Shaping a minibinder against an acyl-CoA thioesterase

The surface this binder covers on the acyl-CoA thioesterase of Xanthobacter tagetidis consists of an exposed strand and a neighbouring helix. The 71-residue binder pairs its first strand with the former and lays its own helix against the latter. All structures and effects on binding here are computed estimates, not measurements.

Target: MERAQDSAGAPEPGAPVSLDIKVRFSDLDASGHLNNANIVKYIEEARILYYKTVTGMAIPRDLDHWVLAEILVSYRAVGRFDDDIRITIKVPWIKRSSAGWAFTLTRLADGALIAEGSGVHVHVDQATGRGSAIPDRWRQAILDHEGIATGAPAG

Starting binder: SPDYQTRIAIRRQPDGSYRVVIHARREDSGEELEAVGEFRPPASRFGLERLTESLTDFISDLLQPLLAAFD

Each round makes replacements in the best design so far and is compared with it. Replacements made together share the result.

Q: Binder R12, on the first strand, touches target V67 and A69, and Y18, on the second, hydrogen-bonds to the backbone of target L68. Could R12Q and Y18F cost the binder some grip?

A: Yes, the predicted grip loosens greatly. Q12 keeps only its backbone bond to A69. F18 still touches L68 but lacks the hydroxyl for hydrogen bonding, which may contribute.

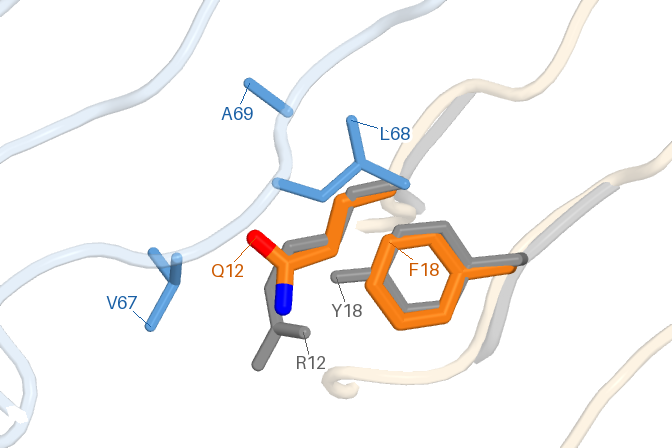
R12Q and Y18F beside target V67, L68 and A69, with old side chains gray, new ones orange and target residues blue. Here and below, any dashes link polar atoms that lie close in one sampled model; the text follows the consensus of the predictions, so the two can differ.

Q: Binder I8 pairs backbones with target V73, and Y18 bonds to target L68. Does I8V with Y18M make a stronger binder?

A: No, it is predicted to be weaker. V8 keeps the pairing and touches target Y75, but binder T6 and S60 lose contacts. M18 cannot replace the hydrogen bond, again a possible cost.

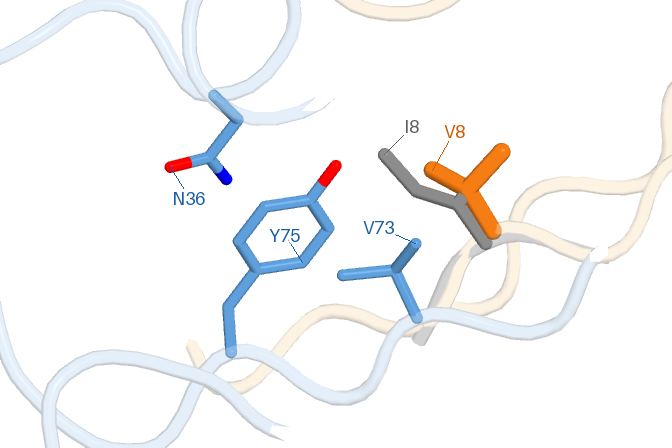
I8V with target N36, V73 and Y75.

Q: Binder loop residue G47 grazes target D64; on the binder helix, T56 meets target A37, N38 and K41, and Q64 meets target D29. Where does the G47Y, T56L, Q64N variant stand?

A: Behind, in the prediction. Y47 adds little, L56 loses N38, and the shorter N64 apparently cannot reach D29.

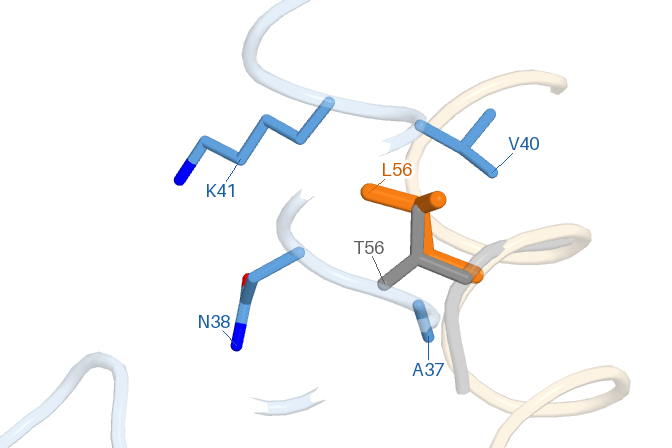
T56L with target A37, N38, V40 and K41.

Q: Binder R7 rests against target S74, L48 against target L63, and T56 against the target helix. How do R7W, L48V and T56S change binding?

A: They erode predicted binding. W7 and V48 keep their partners, while S56 bonds to the backbone of target A37 but loses N38. The smaller helix residues may fill the interface less well.

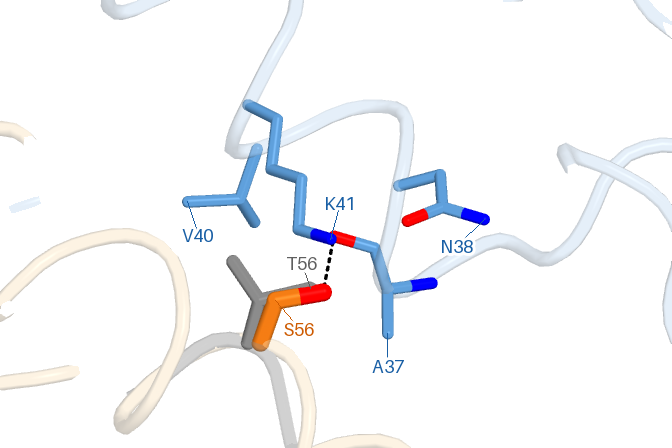
T56S with target A37, N38, V40 and K41.

Q: Binder A9 skims target I71 and L72, R12 touches target V67 and A69, and S60 hydrogen-bonds to target N35. After A9Y, R12Y and S60M, does binding go down?

A: Yes, computed binding falls. Y9 gains a hydrogen bond to target E70, but Y12 loses V67, and M60 only leans on target N35 and A37. Losing serine's polar contact may matter.

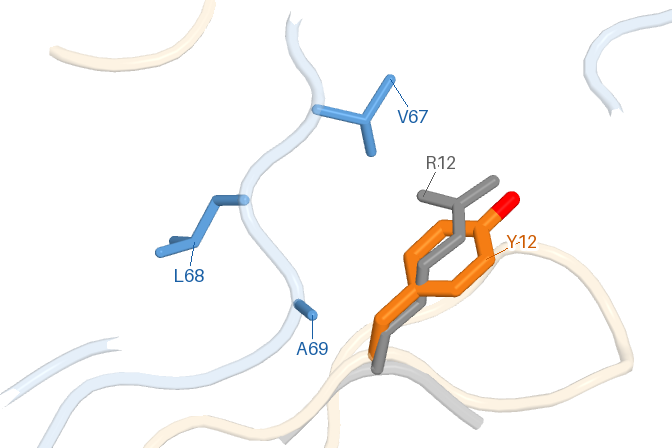
R12Y with target V67, L68 and A69.

Q: Binder I10 pairs with target I71, T56 faces the target helix, and Q64 touches target D29. Could I10R, T56W and Q64W loosen the grip?

A: Yes, the modelled grip is far looser. The binder sits differently, with R10 pairing with target A69, W56 on target V40 and E44, and W64 on target N35. Such bulk probably cannot fit the original arrangement.

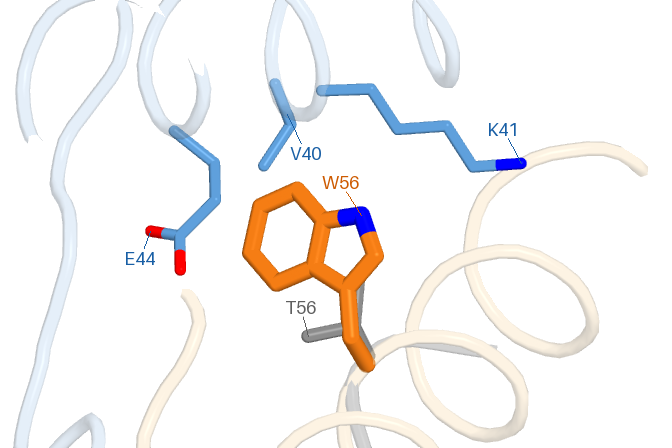
T56W with target V40, K41 and E44, the old binder laid onto the new pose.

Q: Binder Q5 grazes target Y75, I10 pairs with and leans on target I71, and L48 touches target L63. Is the Q5P, I10V, L48H variant stronger?

A: Yes, it is predicted to be stronger, and all three replacements carry forward. P5 stays peripheral and V10 keeps the backbone pairing. H48 retains L63 and hydrogen-bonds to target E44, so a polar partner for that acid plausibly helps.

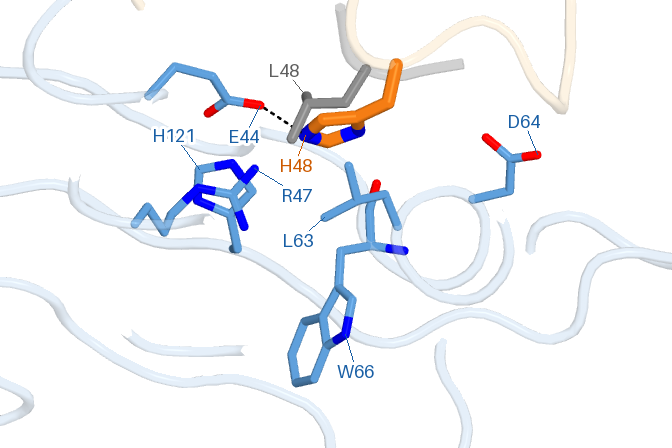
L48H with target E44, R47, L63, D64, W66 and H121.

Q: Binder F46 brushes target D64, and T52 lies against target K41 and E44. Where do F46K and T52R leave the design?

A: Behind, by prediction. K46 has no lasting contact, and R52 keeps only E44. Its positive charge may sit poorly beside K41.

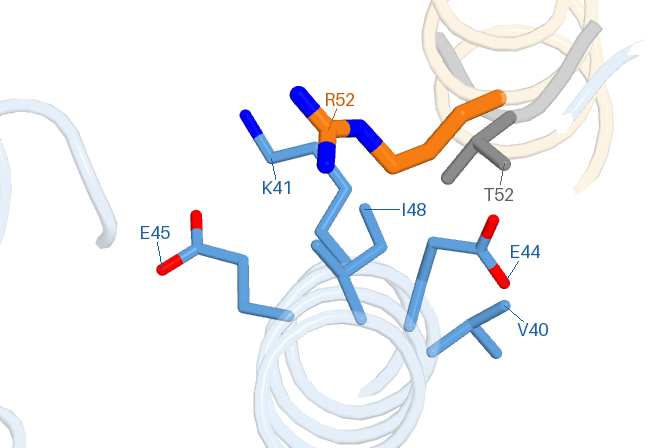
T52R with target V40, K41, E44, E45 and I48.

Q: Binder R7 skims target V73 and S74, R45 skims target D64, and I59 touches target A37. What do R7G, R45V and I59V do to binding?

A: They reduce predicted binding. V45 loses touch, V59 keeps A37, and binder P5 takes over from T6 against target Y75. Flexible glycine may unsettle the pairing strand.

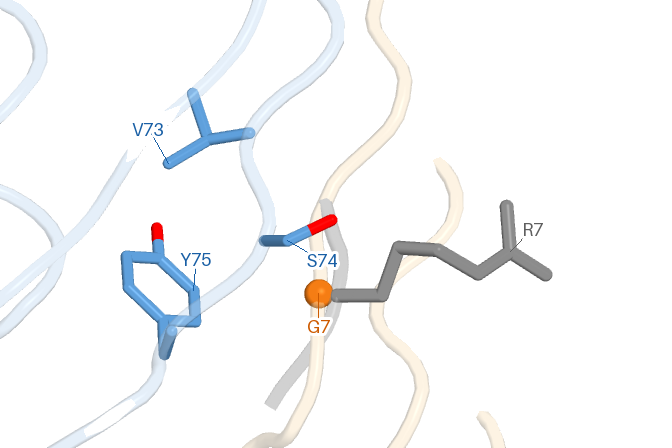
R7G with target V73, S74 and Y75.

Q: Binder R11 forms a salt bridge with target E70, and Y18 bonds to target L68. Does binding drop with R11H and Y18W?

A: Yes, in the model it drops. H11 trades the salt bridge for a hydrogen bond. W18 keeps the bond to L68, so that bond alone does not secure the result; ring shape may also count.

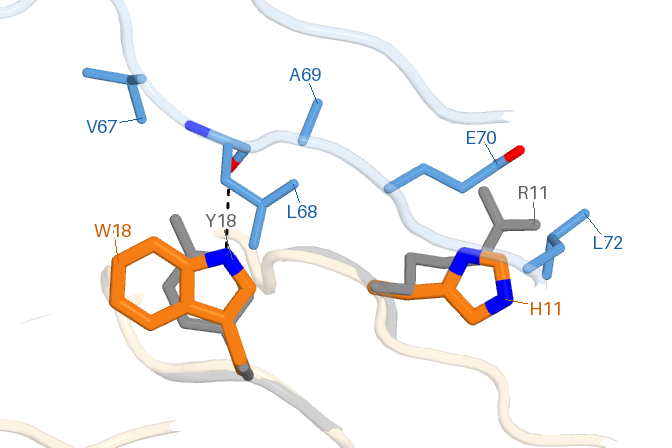
R11H and Y18W with target V67, L68, A69, E70 and L72.

Q: Binder R7 lightly contacts target V73 and S74, and R45 target D64. Could R7E and R45Q cost some grip?

A: No, the predicted grip stays about as before, so neither is kept. E7 hydrogen-bonds to S74 and forms a salt bridge with target R76, while Q45 loses contact. These probably exposed interactions may be worth little in water.

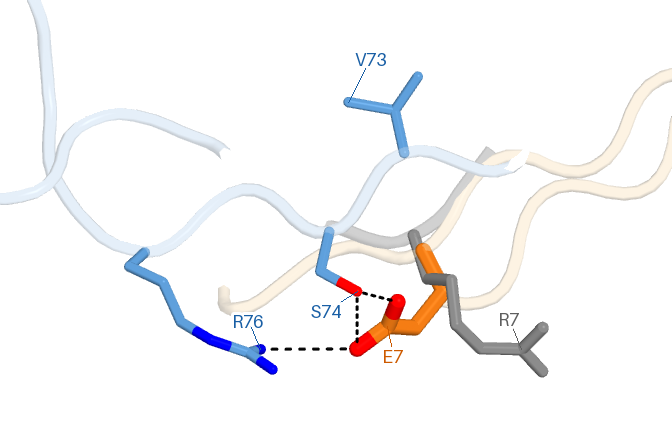
R7E with target V73, S74 and R76.

Q: Binder A9 grazes target I71 and L72, and R11 pairs its charge with target E70. Is the A9L, R11K variant stronger?

A: No, it is predicted to be roughly equivalent and is not kept. L9 settles against E70 and L72, while K11 loses the salt bridge. The effects may cancel, or both may be small.

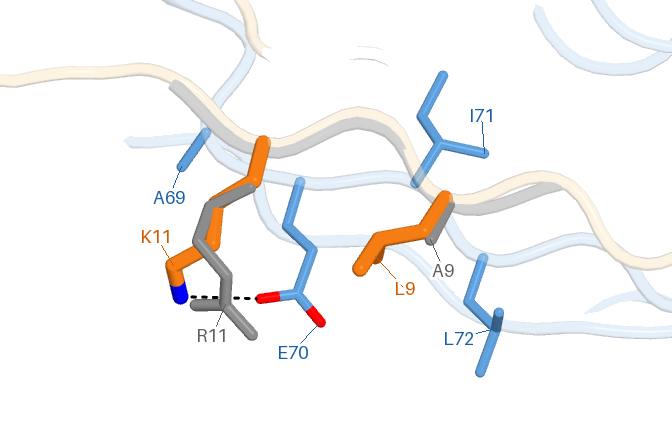
A9L and R11K with target A69, E70, I71 and L72.

Q: Binder R45 and F46 brush target D64, and I59 touches target A37. Where does the R45Q, F46R, I59L variant stand?

A: Behind, as modelled. The contacts hardly change and do not explain the loss.

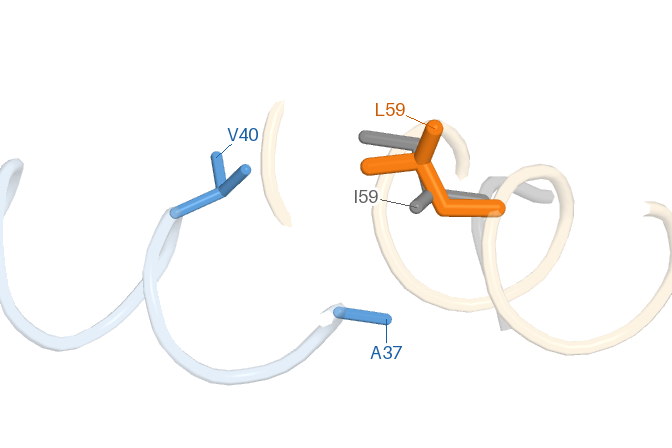
I59L with target A37 and V40.

Q: Binder V10 pairs with target I71, while binder L67, on the helix, has no lasting target contact. How do V10M and L67F affect binding?

A: Predicted binding erodes. M10 adds side-chain contact with I71 and F67 adds none, but the binder shifts, and its T6, T56 and S60 lose contacts. The longer side chain at 10 may push the partners out of alignment.

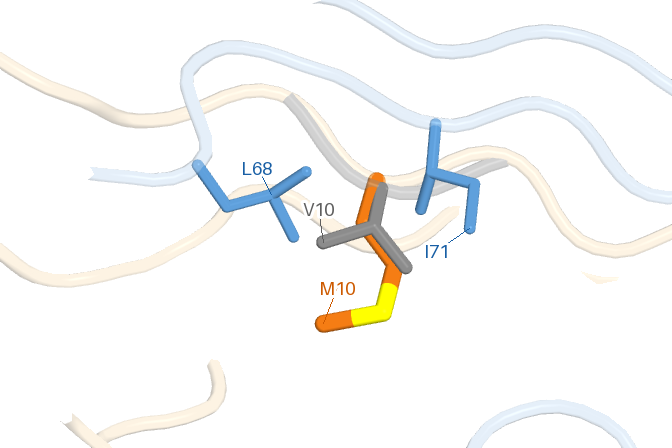
V10M with target L68 and I71.

Q: Binder R7 skims target V73 and S74, R12 touches target V67 and A69, and H48 bonds to target E44. Does binding fall with R7F, R12M and H48Y?

A: Yes, it is predicted to fall. F7 meets target L72, and M12 keeps the old contacts. Y48 touches target I48 and L63 but gives up the E44 bond, a plausible cost.

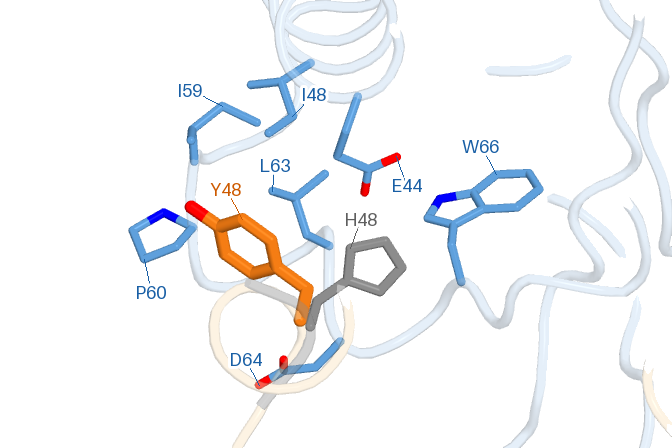
H48Y with target E44, I48, I59, P60, L63, D64 and W66.

Q: On the binder helix, L51 makes no lasting target contact, and T52 lies against target K41 and E44. Could L51F and T52I cost some grip?

A: No, the predicted grip tightens, and both carry forward. F51 reaches target L68, and I52 keeps both partners. The ring likely buries more nonpolar surface, while isoleucine may suit the carbon stems of those charged residues.

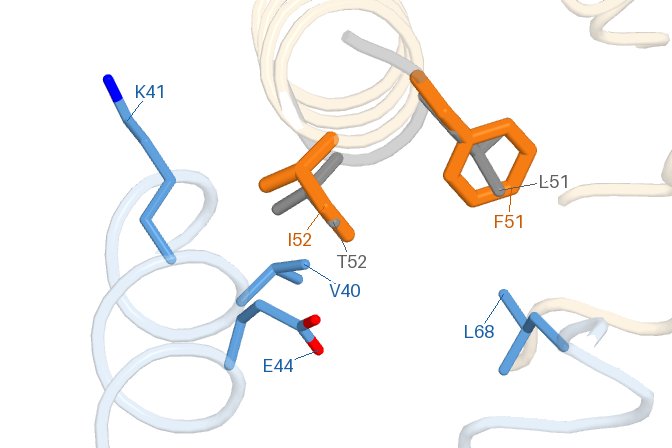
L51F and T52I with target V40, K41, E44 and L68.

Q: Binder R7 touches target S74, and R12 target V67 and A69. Do R7K and R12L make a stronger binder?

A: No, the prediction is about equal, and neither is kept. K7 retains S74, and L12 loses V67 but keeps its backbone bond to A69, suggesting that the V67 contact is dispensable.

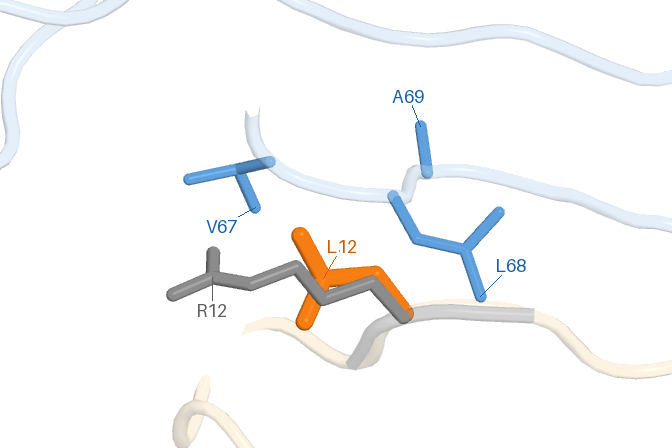
R12L with target V67, L68 and A69.

Q: Binder loop residue D3 grazes target V78, helix residue E49 has no lasting contact, and T56 touches target A37 and K41. Where does the D3E, E49F, T56V variant stand?

A: About level in the prediction, and it is not kept. E3 stays peripheral, F49 reaches target P60 and L63, and V56 adds target N38 and V40. Valine resembles threonine in shape, which may explain why it is tolerated.

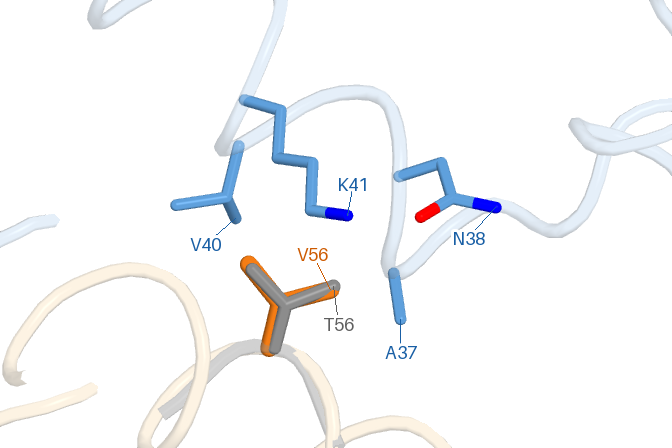
T56V with target A37, N38, V40 and K41.

Q: Binder R7 touches target S74, and E49 lacks a steady partner. With R7K and E49F, does binding go down?

A: No, predicted binding stays about level, and neither is kept. K7 retains S74, F49 again meets target P60 and L63, and binder H48 gains a backbone hydrogen bond with target D64. The contacts do not explain why no benefit follows.

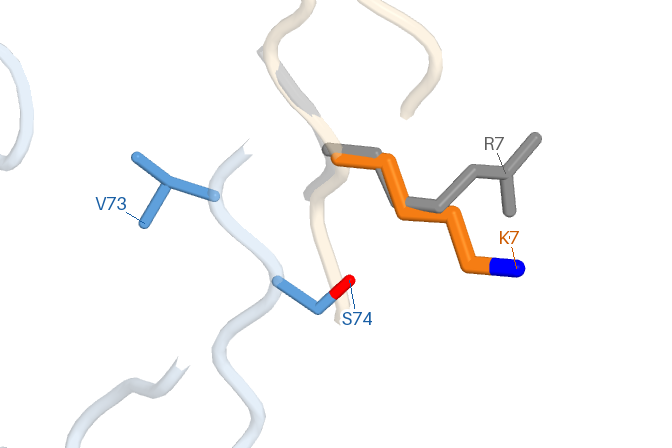
R7K with target V73 and S74.

The best design overall comes from round 16 and carries Q5P, I10V, L48H, L51F and T52I. It is predicted to bind better than the start, with a confidently modelled interface.

Final binder: SPDYPTRIAVRRQPDGSYRVVIHARREDSGEELEAVGEFRPPASRFGHERFIESLTDFISDLLQPLLAAFD

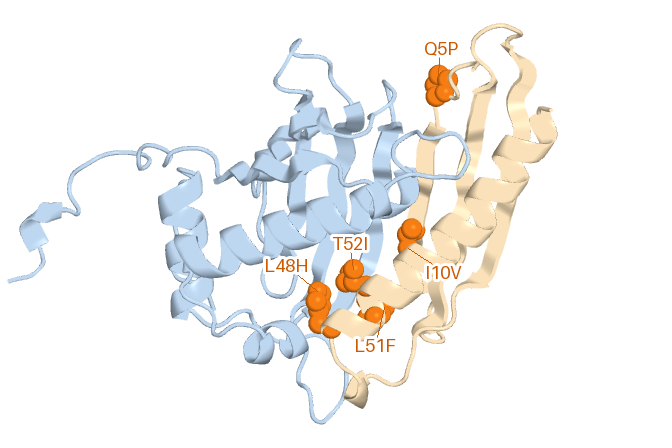
The final complex, with the target pale blue, the binder pale orange and side chains that differ from the start as orange spheres.

The predictions favor a binder strand whose positions 6, 8, 10 and 12 pair backbones with target Y75, V73, I71 and A69. They favor compact valine at 10 and tyrosine at 18, bonded to the backbone of target L68. Binder position 7 tolerates either charge, and lysine at 11 is tolerated alongside leucine at 9.

On the binder helix, they favor histidine at 48 for target E44, phenylalanine at 51 for target L68, and isoleucine at 52 against target K41 and E44, with E53 forming a salt bridge to K41. Threonine or valine at 56 and isoleucine at 59 cover target A37, while serine at 60 bonds to target N35.

Though these lessons come from combined replacements, the predictions argue against long side chains at binder positions 10 and 56, glycine at 7, arginine at 52, and giving up Y18 or the H48 bond to target E44.